# Fitting a minibinder to a tRNA methyltransferase

The surface covered by this binder was a patchwork of loops, helices and strands, with exposed hydrophobic side chains lying among arginines and histidines. It belonged to the tRNA (guanine-N(7)-)-methyltransferase of Candidatus Bipolaricaulota, and the binder was a helical protein of 85 residues. All structures and binding effects described here came from computer models and were not measured.

Target sequence: MRAPRLCGEQVHEGKSGRRGPRTTDSSGCPVCAWRPRRRRKTEYPSGVEFARYLVHPERWERLPADWPGLFGREARLAVEVGFGNGEFLAGASQEHPDWNWVGFETSLTCIVKAGRKLARAGAENVRLARAEGRFALRELFPDETVGRVFVHFPCPWPKTRHAERRVMDSDFSRTLSAVLTPGGSVELTTDVRAYAQDVGQVLAAQGFRVVGPAPVDVAGPGTRYEAKWRAQGRGIWRVTADRGQRGSTLRTAEGAMPHVRIRSVAKRDAVEQLVGLRESWPGGAFAVQGAFFSPDGRATLLRTFASDDGYQQHYLLVVAREQEGTMVKLDGAATPFRTPAVKRSVAAVAAALEER

Starting binder: MSLKDSYDELLDMIDKVPGYPDELRDLLEDFIEEDFEEAKYLFFQMLFDEIRNTKDEEELELALKLYFKFKEFDEKFDKNNDDFF

A model of the two together, with the target as the first chain:
């Protein structure tokens, strides 16, 4: 029995549009032609409707992206880092229908909620992607293409031991100085004045022309966080910074999908011993953290961690038995961005299997 | 096992996996009804969140079974889908 589609695996591309009943296949089985009854005609957005806002840049052949091509028009490009449930994107995209809006978030729950909100609003000028926003701004946008960047109520991480978790740091400010247009700007809003001051200092050190921190009086219902903070008597602070000198940044997430074929058929014991395989070097690391065998034993998923200059990814490698050898590749369903540590993990797993 | 039996089994398995049960059902329906490849990709992404994050061995086993079962279903559906538009 063959493992499911692991050798020579292609990402399954949907045909455009439509499926309908047809004659039974050559097996003659009427049940094989079965299709589920369409369940709903509801007034609420379906999964298809919210998913139309989604893009999957980790699967794209070329980075950085052609955003005007993706939107079908030339327009001012605006980005929200950490869009939460999409309250700002839904409002701002309606207020600025002549702009192209891109949002980044890491939570699928947030992405689904935001997509449903956009569908209800009838938005046509928004795209959402699952990615950490600082990484995404560096890797997905050509230099001098982003007009505006927005960061709302990021976690401040006030304790010194958590400083590396803050969104605005020197690396992000350098990314902003590269990808913002001349005259482009970043805006950060927070309820923590000390954090707003730190943000201003980080941006000023990168040569931005900084305004603020300034108090914000938000009329009417804002985001859920803003309403909650106002009810608690907290101030809201905003920093706006215009790009000064153009910076530079180095992009790393490009190239073909990594894979290695080895001539020996990998034994189960050898694959099991891959758990705990790890490497580290200046600026990177990977680790194989677990192994999960397919029911027919022809494939193994390897739960893998990679870090590239603090950017962390969790993904699956596949070790697939072929007729005369073994394939090591990325799993098409849990595809990471192809960073140096991710590519190295594929090669290292293959090398480890060859030694055994 | 028939395609219908596989679909019914998938629905039963979705109800048992923690996290995203309504979304997984909606995505499975959208994949089948609309031939919408993004729905399939999101389905796998949601399962991978469970495989990555759970500490409960029973929940992990269920998520992995559903992951492999859906891959199997997709392969069968794709073969039969050549008979549809």
């Amino acid at each position: 029995m063959r493992a499911p589609r692991l050798c020579g695996e292609q990402v399954h591309e949907g045909k455009s549009g439509r499926r309908g009943p047809r004659t039974t296949d050559s097996s003659g089985c009427p049940v094989c032609a079965w299709r589920p009854r369409r369940r709903r005609k509801t007034e609420y957005p379906s999964g298809v409707e919210f998913a139309r806002y989604l893009v999957h840049p980790e699967r794209w052949e070329r980075l950085p992206a052609d955003w005007p091509g993706l939107f079908g028009r030339e327009a001012r490009l605006a980005v929200e880092v950490g869009f939460g449930n999409g309250e700002f994107l839904a409002g701002a995209s309606q207020e600025h229908p002549d702009w192209n809006w891109v949002g980044f978030e890491t939570s699928l729950t947030c992405i689904v909620k935001a997509g449903r909100k956009l569908a209800r609003a009838g938005a046509e000028n928004v795209r959402l992607a699952r990615a950490e926003g600082r990484f995404a701004l560096r890797e997905l946008f050509p230099d001098e293409t982003v007009g505006r960047v927005f960061v709302h109520f990021p976690c401040p991480w006030p304790k010194t031991r958590h400083a590396e978790r803050r969104v605005m740091d020197s690396d992000f400010s350098r990314t902003l100085s590269a990808v913002l247009t001349p005259g482009g700007s970043v805006e950060l809003t927070t309820d923590v004045r000390a954090y707003a001051q730190d943000v201003g200092q980080v941006l000023a050190a990168q040569g931005f022309r900084v305004v603020g921190p300034a108090p914000v009086d938000v009329a009417g219902p804002g985001t859920r966080y803003e309403a909650k903070w106002r009810a608690q008597g907290r101030g809201i602070w905003r920093v706006t910074a215009d790009r000064g000198q153009r910076g530079s940044t180095l992009r790393t997430a490009e190239g073909a999908m990594p894979h290695v074929r080895i001539r020996s058929v990998a034994k189960r014991d050898a694959v099991e011993q891959l758990v705990g395989l790890r490497e580290s070097w200046p600026g990177g690391a990977f680790a194989v953290q677990g192994a999960f065998f397919s029911p027919d034993g022809r494939a193994t998923l390897l739960r893998t961690f990679a870090s590239d200059d603090g950017y962390q990814q969790h993904y699956l490698l596949v070790v697939a038995r072929e007729q005369e050898g073994t394939m090591v590749k990325l799993d098409g369903a849990a595809t990471p961005f192809r960073t140096p540590a991710v590519k190295r993990s594929v090669a290292a797993v293959a090398a480890a299997l060859e030694e055994r | 096992m028939s395609l219908k039996d596989s679909y019914d089994e998938l629905l039963d398995m979705i109800d048992k996996v923690p996290g995203y049960p309504d979304e997984l059902r909606d995505l499975l329906e959208d994949f089948i009804e609309e031939d919408f490849e993004e729905a399939k990709y999101l389905f796998f992404q949601m399962l991978f969140d469970e495989i990555r994050n759970t500490k409960d061995e029973e929940e992990l086993e269920l998520a992995l079974k559903l992951y492999f079962k859906f891959k199997e279903f997709d392969e069968k559906f794709d073969k039969n889908n050549d008979d549809f538009f």

At the outset, the binder's helix 2 lay near target Val48, helix 3 ran past target His56 to His314, and helix 4 rested against target Phe292 and Leu301. Each candidate was built on the best design so far, called the current lead, and compared with it. The modelled pose moved at least somewhat every time, so contacts also changed away from the mutations.

## The rim of the interface

For the starting binder, E29I+F84L was predicted to be binding-neutral. Binder Glu29 had rested on target Arg39, and binder Phe84 on target Arg35. Neither replacement found a steady partner, and helix 1 lost touch with target Trp34. These outlying contacts apparently contributed little, and the starting design remained the lead.

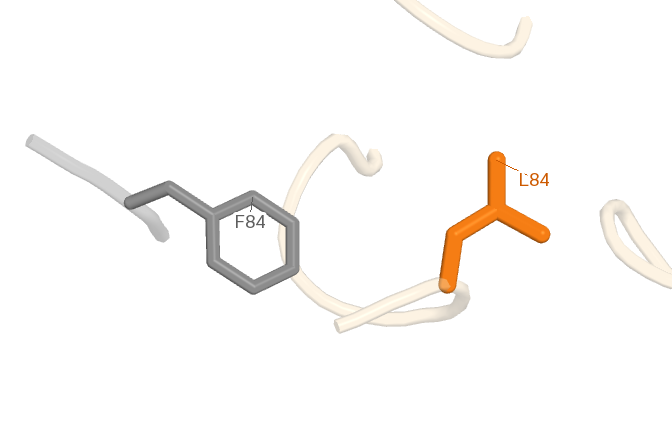
F84L, with the old binder laid onto the new pose and the old side chain gray and the new one orange; target residues, blue in these close-ups, are too distant to appear here. The close-ups each come from a single predicted structure, whose polar contacts are dashed; some don't hold up in repeat predictions, and the text doesn't count them.

Carrying Y20F+F85L, the binder was expected to attach about as firmly as before. Binder Tyr20 had leaned on target Leu108, and binder Phe85 had only grazed target Arg22. The model adopted a different pose in which neither new residue made a lasting contact, so it revealed little about the tyrosine hydroxyl itself. The lead stayed as it was.

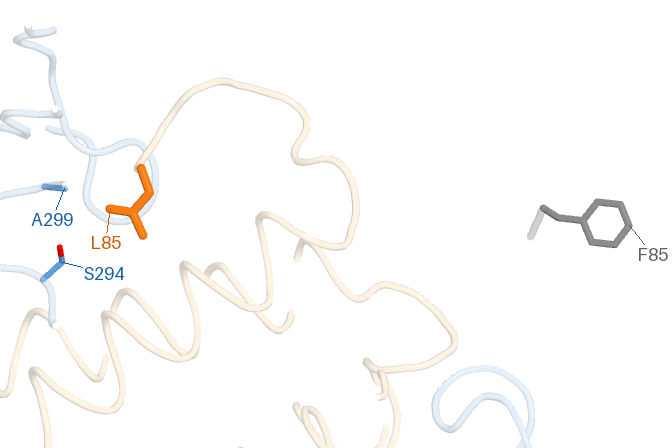
F85L near target Ser294 and Ala299, with the old binder laid onto the new pose.

## Helices 2 and 3 and the loop between them

The F36D+D78Y change seemed to help predicted binding, and this candidate became the current lead. Binder Phe36 had lain against target Val48 and Ala51, whereas Asp36 had no steady partner. Binder position 78 exchanged a salt bridge with target Arg5 for packing and a hydrogen bond with target Arg35, a pairing suited to tyrosine's flat ring and hydroxyl.

Meanwhile, binder Glu23 and Leu27 settled onto target Phe50. Removing the bulky loop residue may have let helix 2 reach this hydrophobic patch, although neither mutation was tried alone.

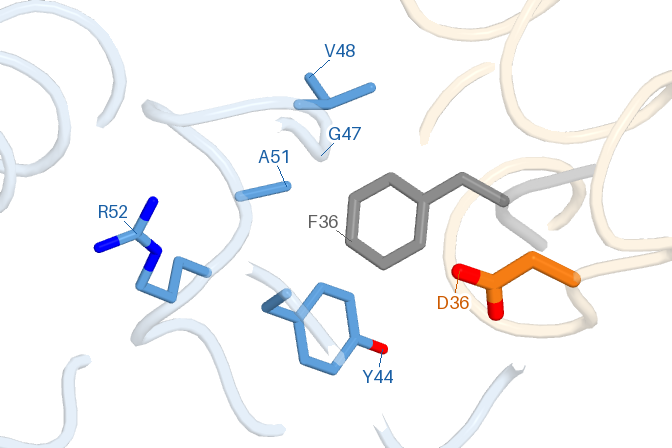
F36D beside target Tyr44, Gly47, Val48, Ala51 and Arg52.

If tested, D26E+D35G should come out ahead of the current lead, according to the prediction, and it was carried forward. Binder Asp26 had merely brushed target Val48, but glutamate, one methylene longer, packed against target Phe50. Binder Asp35 had lacked a steady contact, and Gly35 only skimmed target Arg39. Extra reach in helix 2 or extra freedom in the loop could have accounted for the gain.

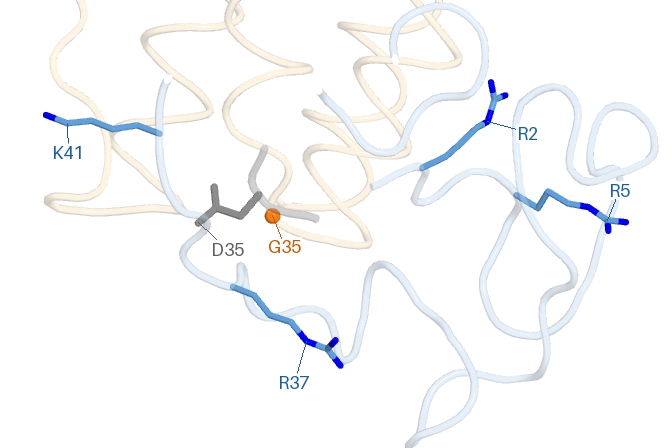
D35G with target Arg2, Arg5, Arg37 and Lys41.

Modelled engagement of the target intensified with E34R+E38N+L42T+Q45M, which took over as the current lead. Binder position 34 remained marginal, while the three mutations in helix 3 converged on target Leu54 and His56. Where binder Glu38 had made only glancing contacts, Asn38 packed on target Pro45 and hydrogen-bonded to both His56 and the Leu54 backbone. Binder Thr42 preserved the leucine's contact with target Leu54 and added hydrogen bonds to His56. Binder Met45 gave up the glutamine's hydrogen bond to target Glu58 and spread across Leu54, His56, Leu108 and Arg130.

Short polar side chains plausibly suited the exposed backbone and histidine of this target loop, with flexible methionine filling the space alongside. Binder Tyr20, Asp30 and Tyr67 also gained hydrogen bonds, although Glu26 left target Phe50. No single mutation could be credited.

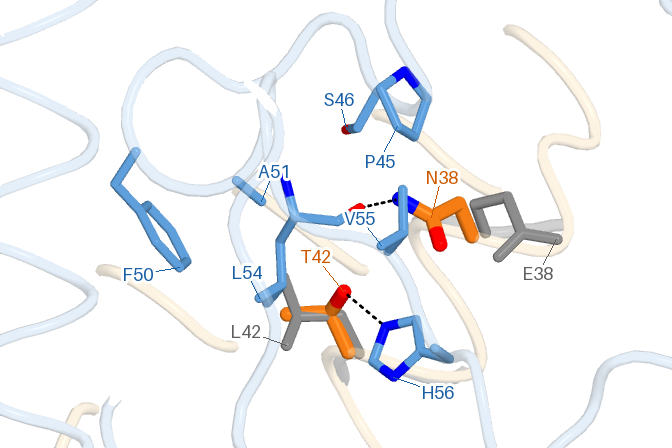
E38N+L42T against target Pro45, Phe50, Leu54 and His56.

## The aromatic face of helices 3 and 4

Variant F44N+K71R had a predicted affinity similar to that of the current lead and was not kept. Binder Asn44 still touched target Ala333, as phenylalanine had, and binder Arg71 preserved the lysine's salt bridge to target Asp331. The first contact apparently needed no ring, and either positive side chain could supply the second.

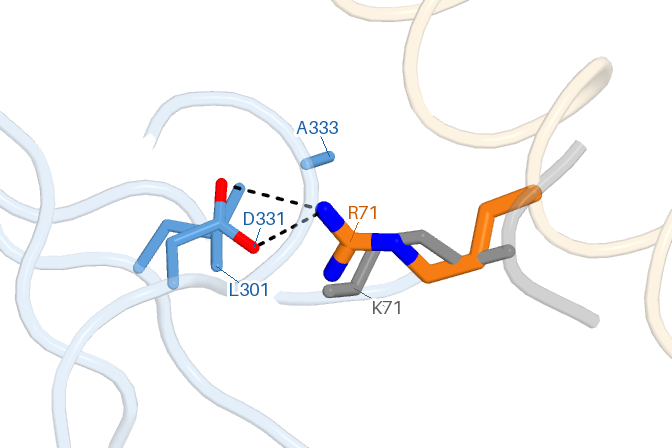
K71R with target Leu301, Asp331 and Ala333.

For this binder, A39P+Y41F+L64I+F85Y was computed to be binding-neutral, leaving the lead in place. Binder Phe41 still lay on target His56 and Arg59 but lacked the hydroxyl that had bonded to the arginine. Binder Ile64 covered target Phe292 as leucine had, and binder Pro39 lost the alanine's faint contact with target Ser46. The previously free position 85, now tyrosine, reached target Ala299 and Lys329. Small gains and losses may have cancelled.

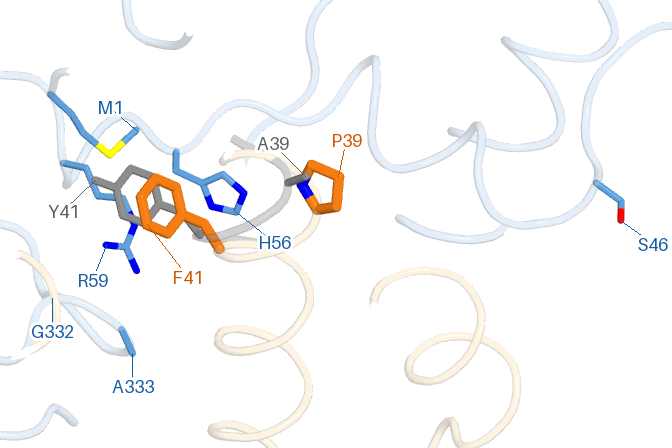
A39P+Y41F with target Ser46, His56, Arg59 and Ala333.

With Y20G+F44N+Y67L+F85S, the binder was expected to hold on about as firmly as the current lead, which was retained. Binder Gly20 lost the tyrosine's packing on target Leu108 and its hydrogen bonds to Thr109. Binder Tyr67 had fitted among target Leu301, Leu316, Asp331, Ala333 and Ala334, hydrogen-bonding to Asp331 and the Ala334 backbone, but leucine reached only Ala333. Binder Asn44 again touched that alanine, and Ser85 stayed free.

New contacts elsewhere, including binder Thr42 on target Phe50, may have compensated, but the contacts did not really explain why losing both tyrosines cost so little.

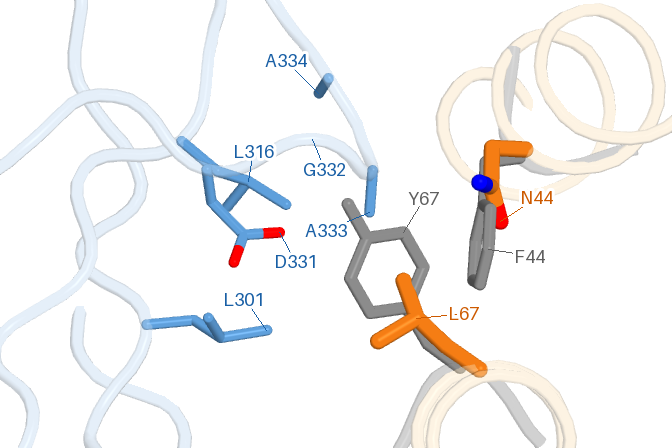
F44N+Y67L with target Leu301, Leu316, Asp331, Ala333 and Ala334.

## The end of helix 2 and the surrounding contacts

The I32V+E57P change seemed to do nothing to predicted binding and was set aside. Binder Ile32 had touched target Trp34, while the shorter valine had no steady partner. Binder position 57 made no lasting target contact as either glutamate or proline. The tryptophan contact thus looked dispensable.

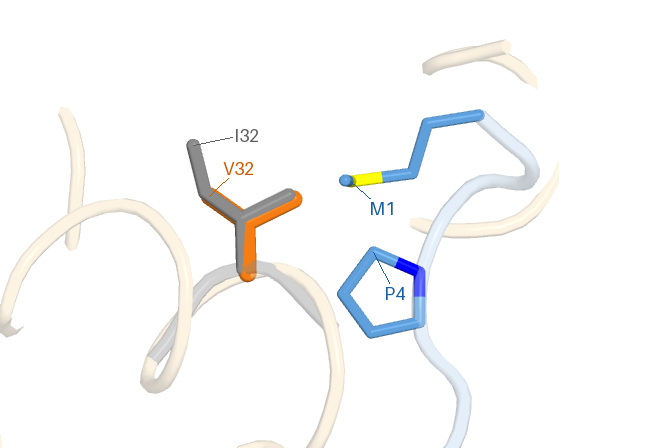
I32V near target Met1 and Pro4, with the old binder laid onto the new pose.

E29I+F68L was predicted to come out level with the current lead and did not replace it. Binder Glu29 had no steady partner in the lead, whereas isoleucine reached target Pro36 and Arg38. Binder Phe68 had covered target Phe293, Ser294, Pro295 and Leu301. Leucine kept Ser294 and Leu301 and picked up Phe292, suggesting that this patch accepted an aliphatic side chain as well as a ring.

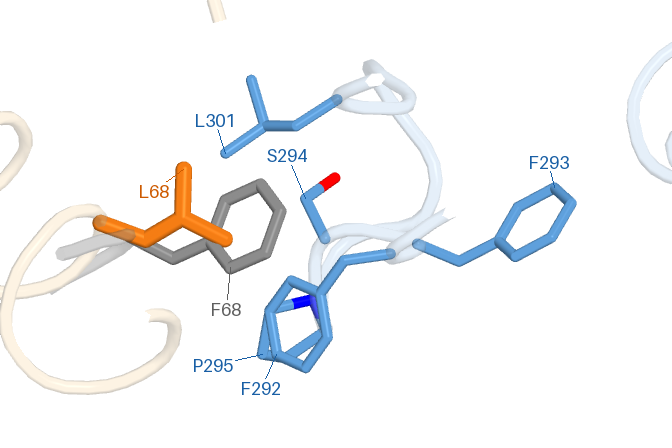
F68L against target Phe292, Phe293, Ser294, Pro295 and Leu301.

Computed engagement waned with I32P+E37P+Y41D+F44E, and the candidate was dropped. Binder Pro32 lost the contact with target Trp34, and binder Pro37 lost the glutamate's contact with target Arg39. Binder Asp41 and Glu44 both formed salt bridges to target Arg59 while still touching His56 and Ala333, respectively. Farther away, binder Tyr20 and Tyr67 lost their hydrogen bonds to the target backbone.

Proline cannot donate a backbone hydrogen bond, so two of them may have disturbed the helices flanking the binder's loop. Crowding two acids around one arginine was another possible cost.

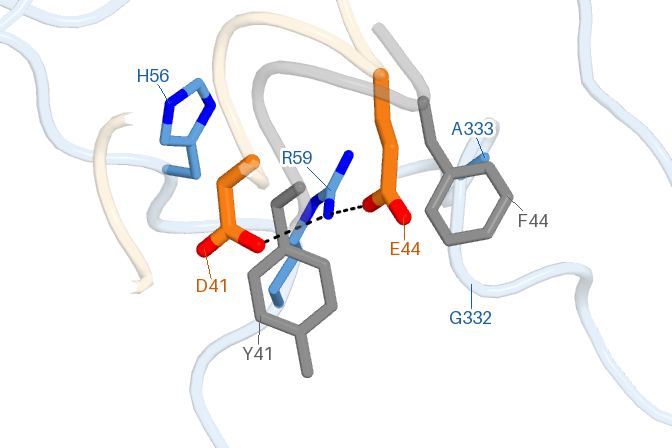
Y41D+F44E with target His56, Arg59, Gly332 and Ala333.

The I32V+F85A variant matched the current lead in predicted affinity, so the lead was unchanged. This time binder Val32 kept the isoleucine's contact with target Trp34, and position 85 was free before and after. Valine had now given the same outcome with and without the tryptophan contact, which supported a minor role for it.

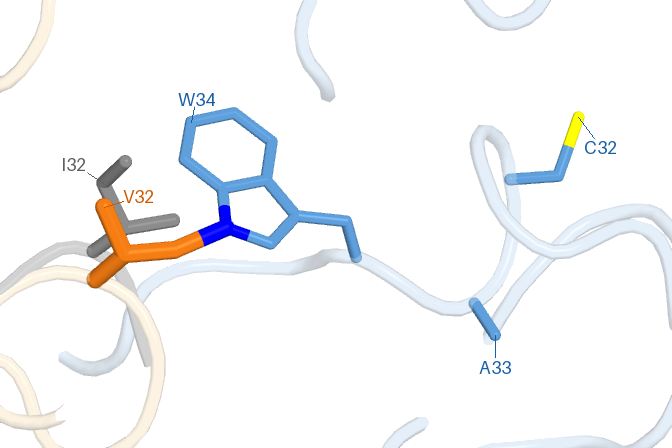
I32V beside target Cys32, Ala33 and Trp34.

L11F+Y41D+L64I+Y78F was modelled as binding-neutral and was not adopted. Binder position 11 stayed out of contact, and Ile64 again covered target Phe292. Binder Tyr78 had rested on target Pro36 in the lead, while phenylalanine only grazed target Arg2. Binder Asp41 replaced the tyrosine's hydrogen bond to target Arg59 with a salt bridge and still touched His56. Since aspartate was tolerated here, the earlier decline more likely involved the prolines, Glu44 or their combination with it.

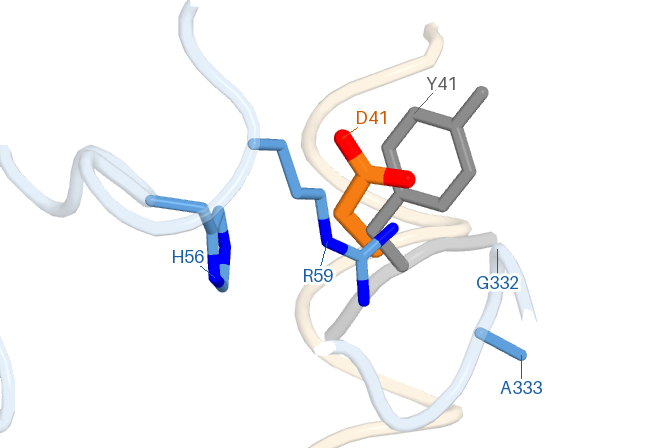
Y41D with target His56, Arg59, Gly332 and Ala333.

Carrying G35E+F85M, the binder was expected to attach with much the same firmness, and the lead stood. Neither original residue had a steady partner. Binder Glu35 formed a salt bridge to target Arg22 and binder Met85 touched target Met327, while binder Asp30 lost its hydrogen bond to target Ser46. An ion pair at the rim competes with water, which may explain the lack of benefit. Glycine was evidently not required at position 35.

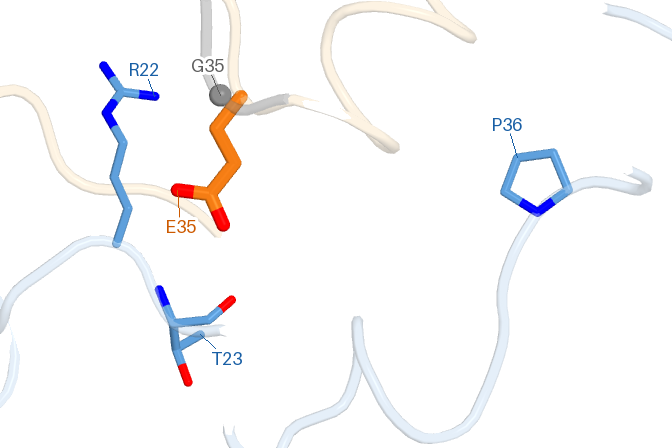
G35E with target Arg22, Thr23 and Pro36.

## What this target wants from a binder

The best design overall carried D26E+E34R+D35G+F36D+E38N+L42T+Q45M+D78Y. It was predicted to bind far better than the starting design, and its interface was modelled with confidence.

Final binder: MSLKDSYDELLDMIDKVPGYPDELRELLEDFIERGDENAKYTFFMMLFDEIRNTKDEEELELALKLYFKFKEFDEKFYKNNDDFF

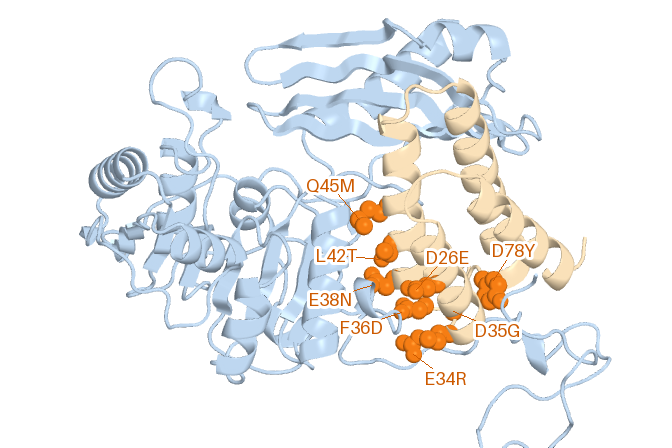
The whole final complex, with the target pale blue, the binder pale orange and the side chains that differ from the start shown as orange spheres.

The predictions favored an interface centered on helix 3. Short hydrogen-bonding side chains at binder positions 38 and 42, together with methionine at 45, suited target Leu54 and His56. On helix 2, binder Glu23 and Leu27 covered target Phe50, and Glu23 also paired with target Arg116. Binder Phe48 lay against target His314 to Leu316, and binder Asp49 paired with target Arg130. These last four binder residues were never varied, so their importance was inferred from contacts alone.

Other positions allowed more choice in the models. Helix 4 met the target strands with leucine or isoleucine at 64 and phenylalanine or leucine at 68, and met target Asp331 with lysine or arginine at 71. Binder position 41 accepted a ring or an aspartate beside target Arg59. The binder's tyrosines at 20 and 67 made extensive contacts but proved replaceable in one combination.

The predictions gave little reason to pursue rim contacts through binder positions 29, 84 and 85. They argued against combining prolines at 32 and 37 with acids at both 41 and 44, even though those acids added salt bridges.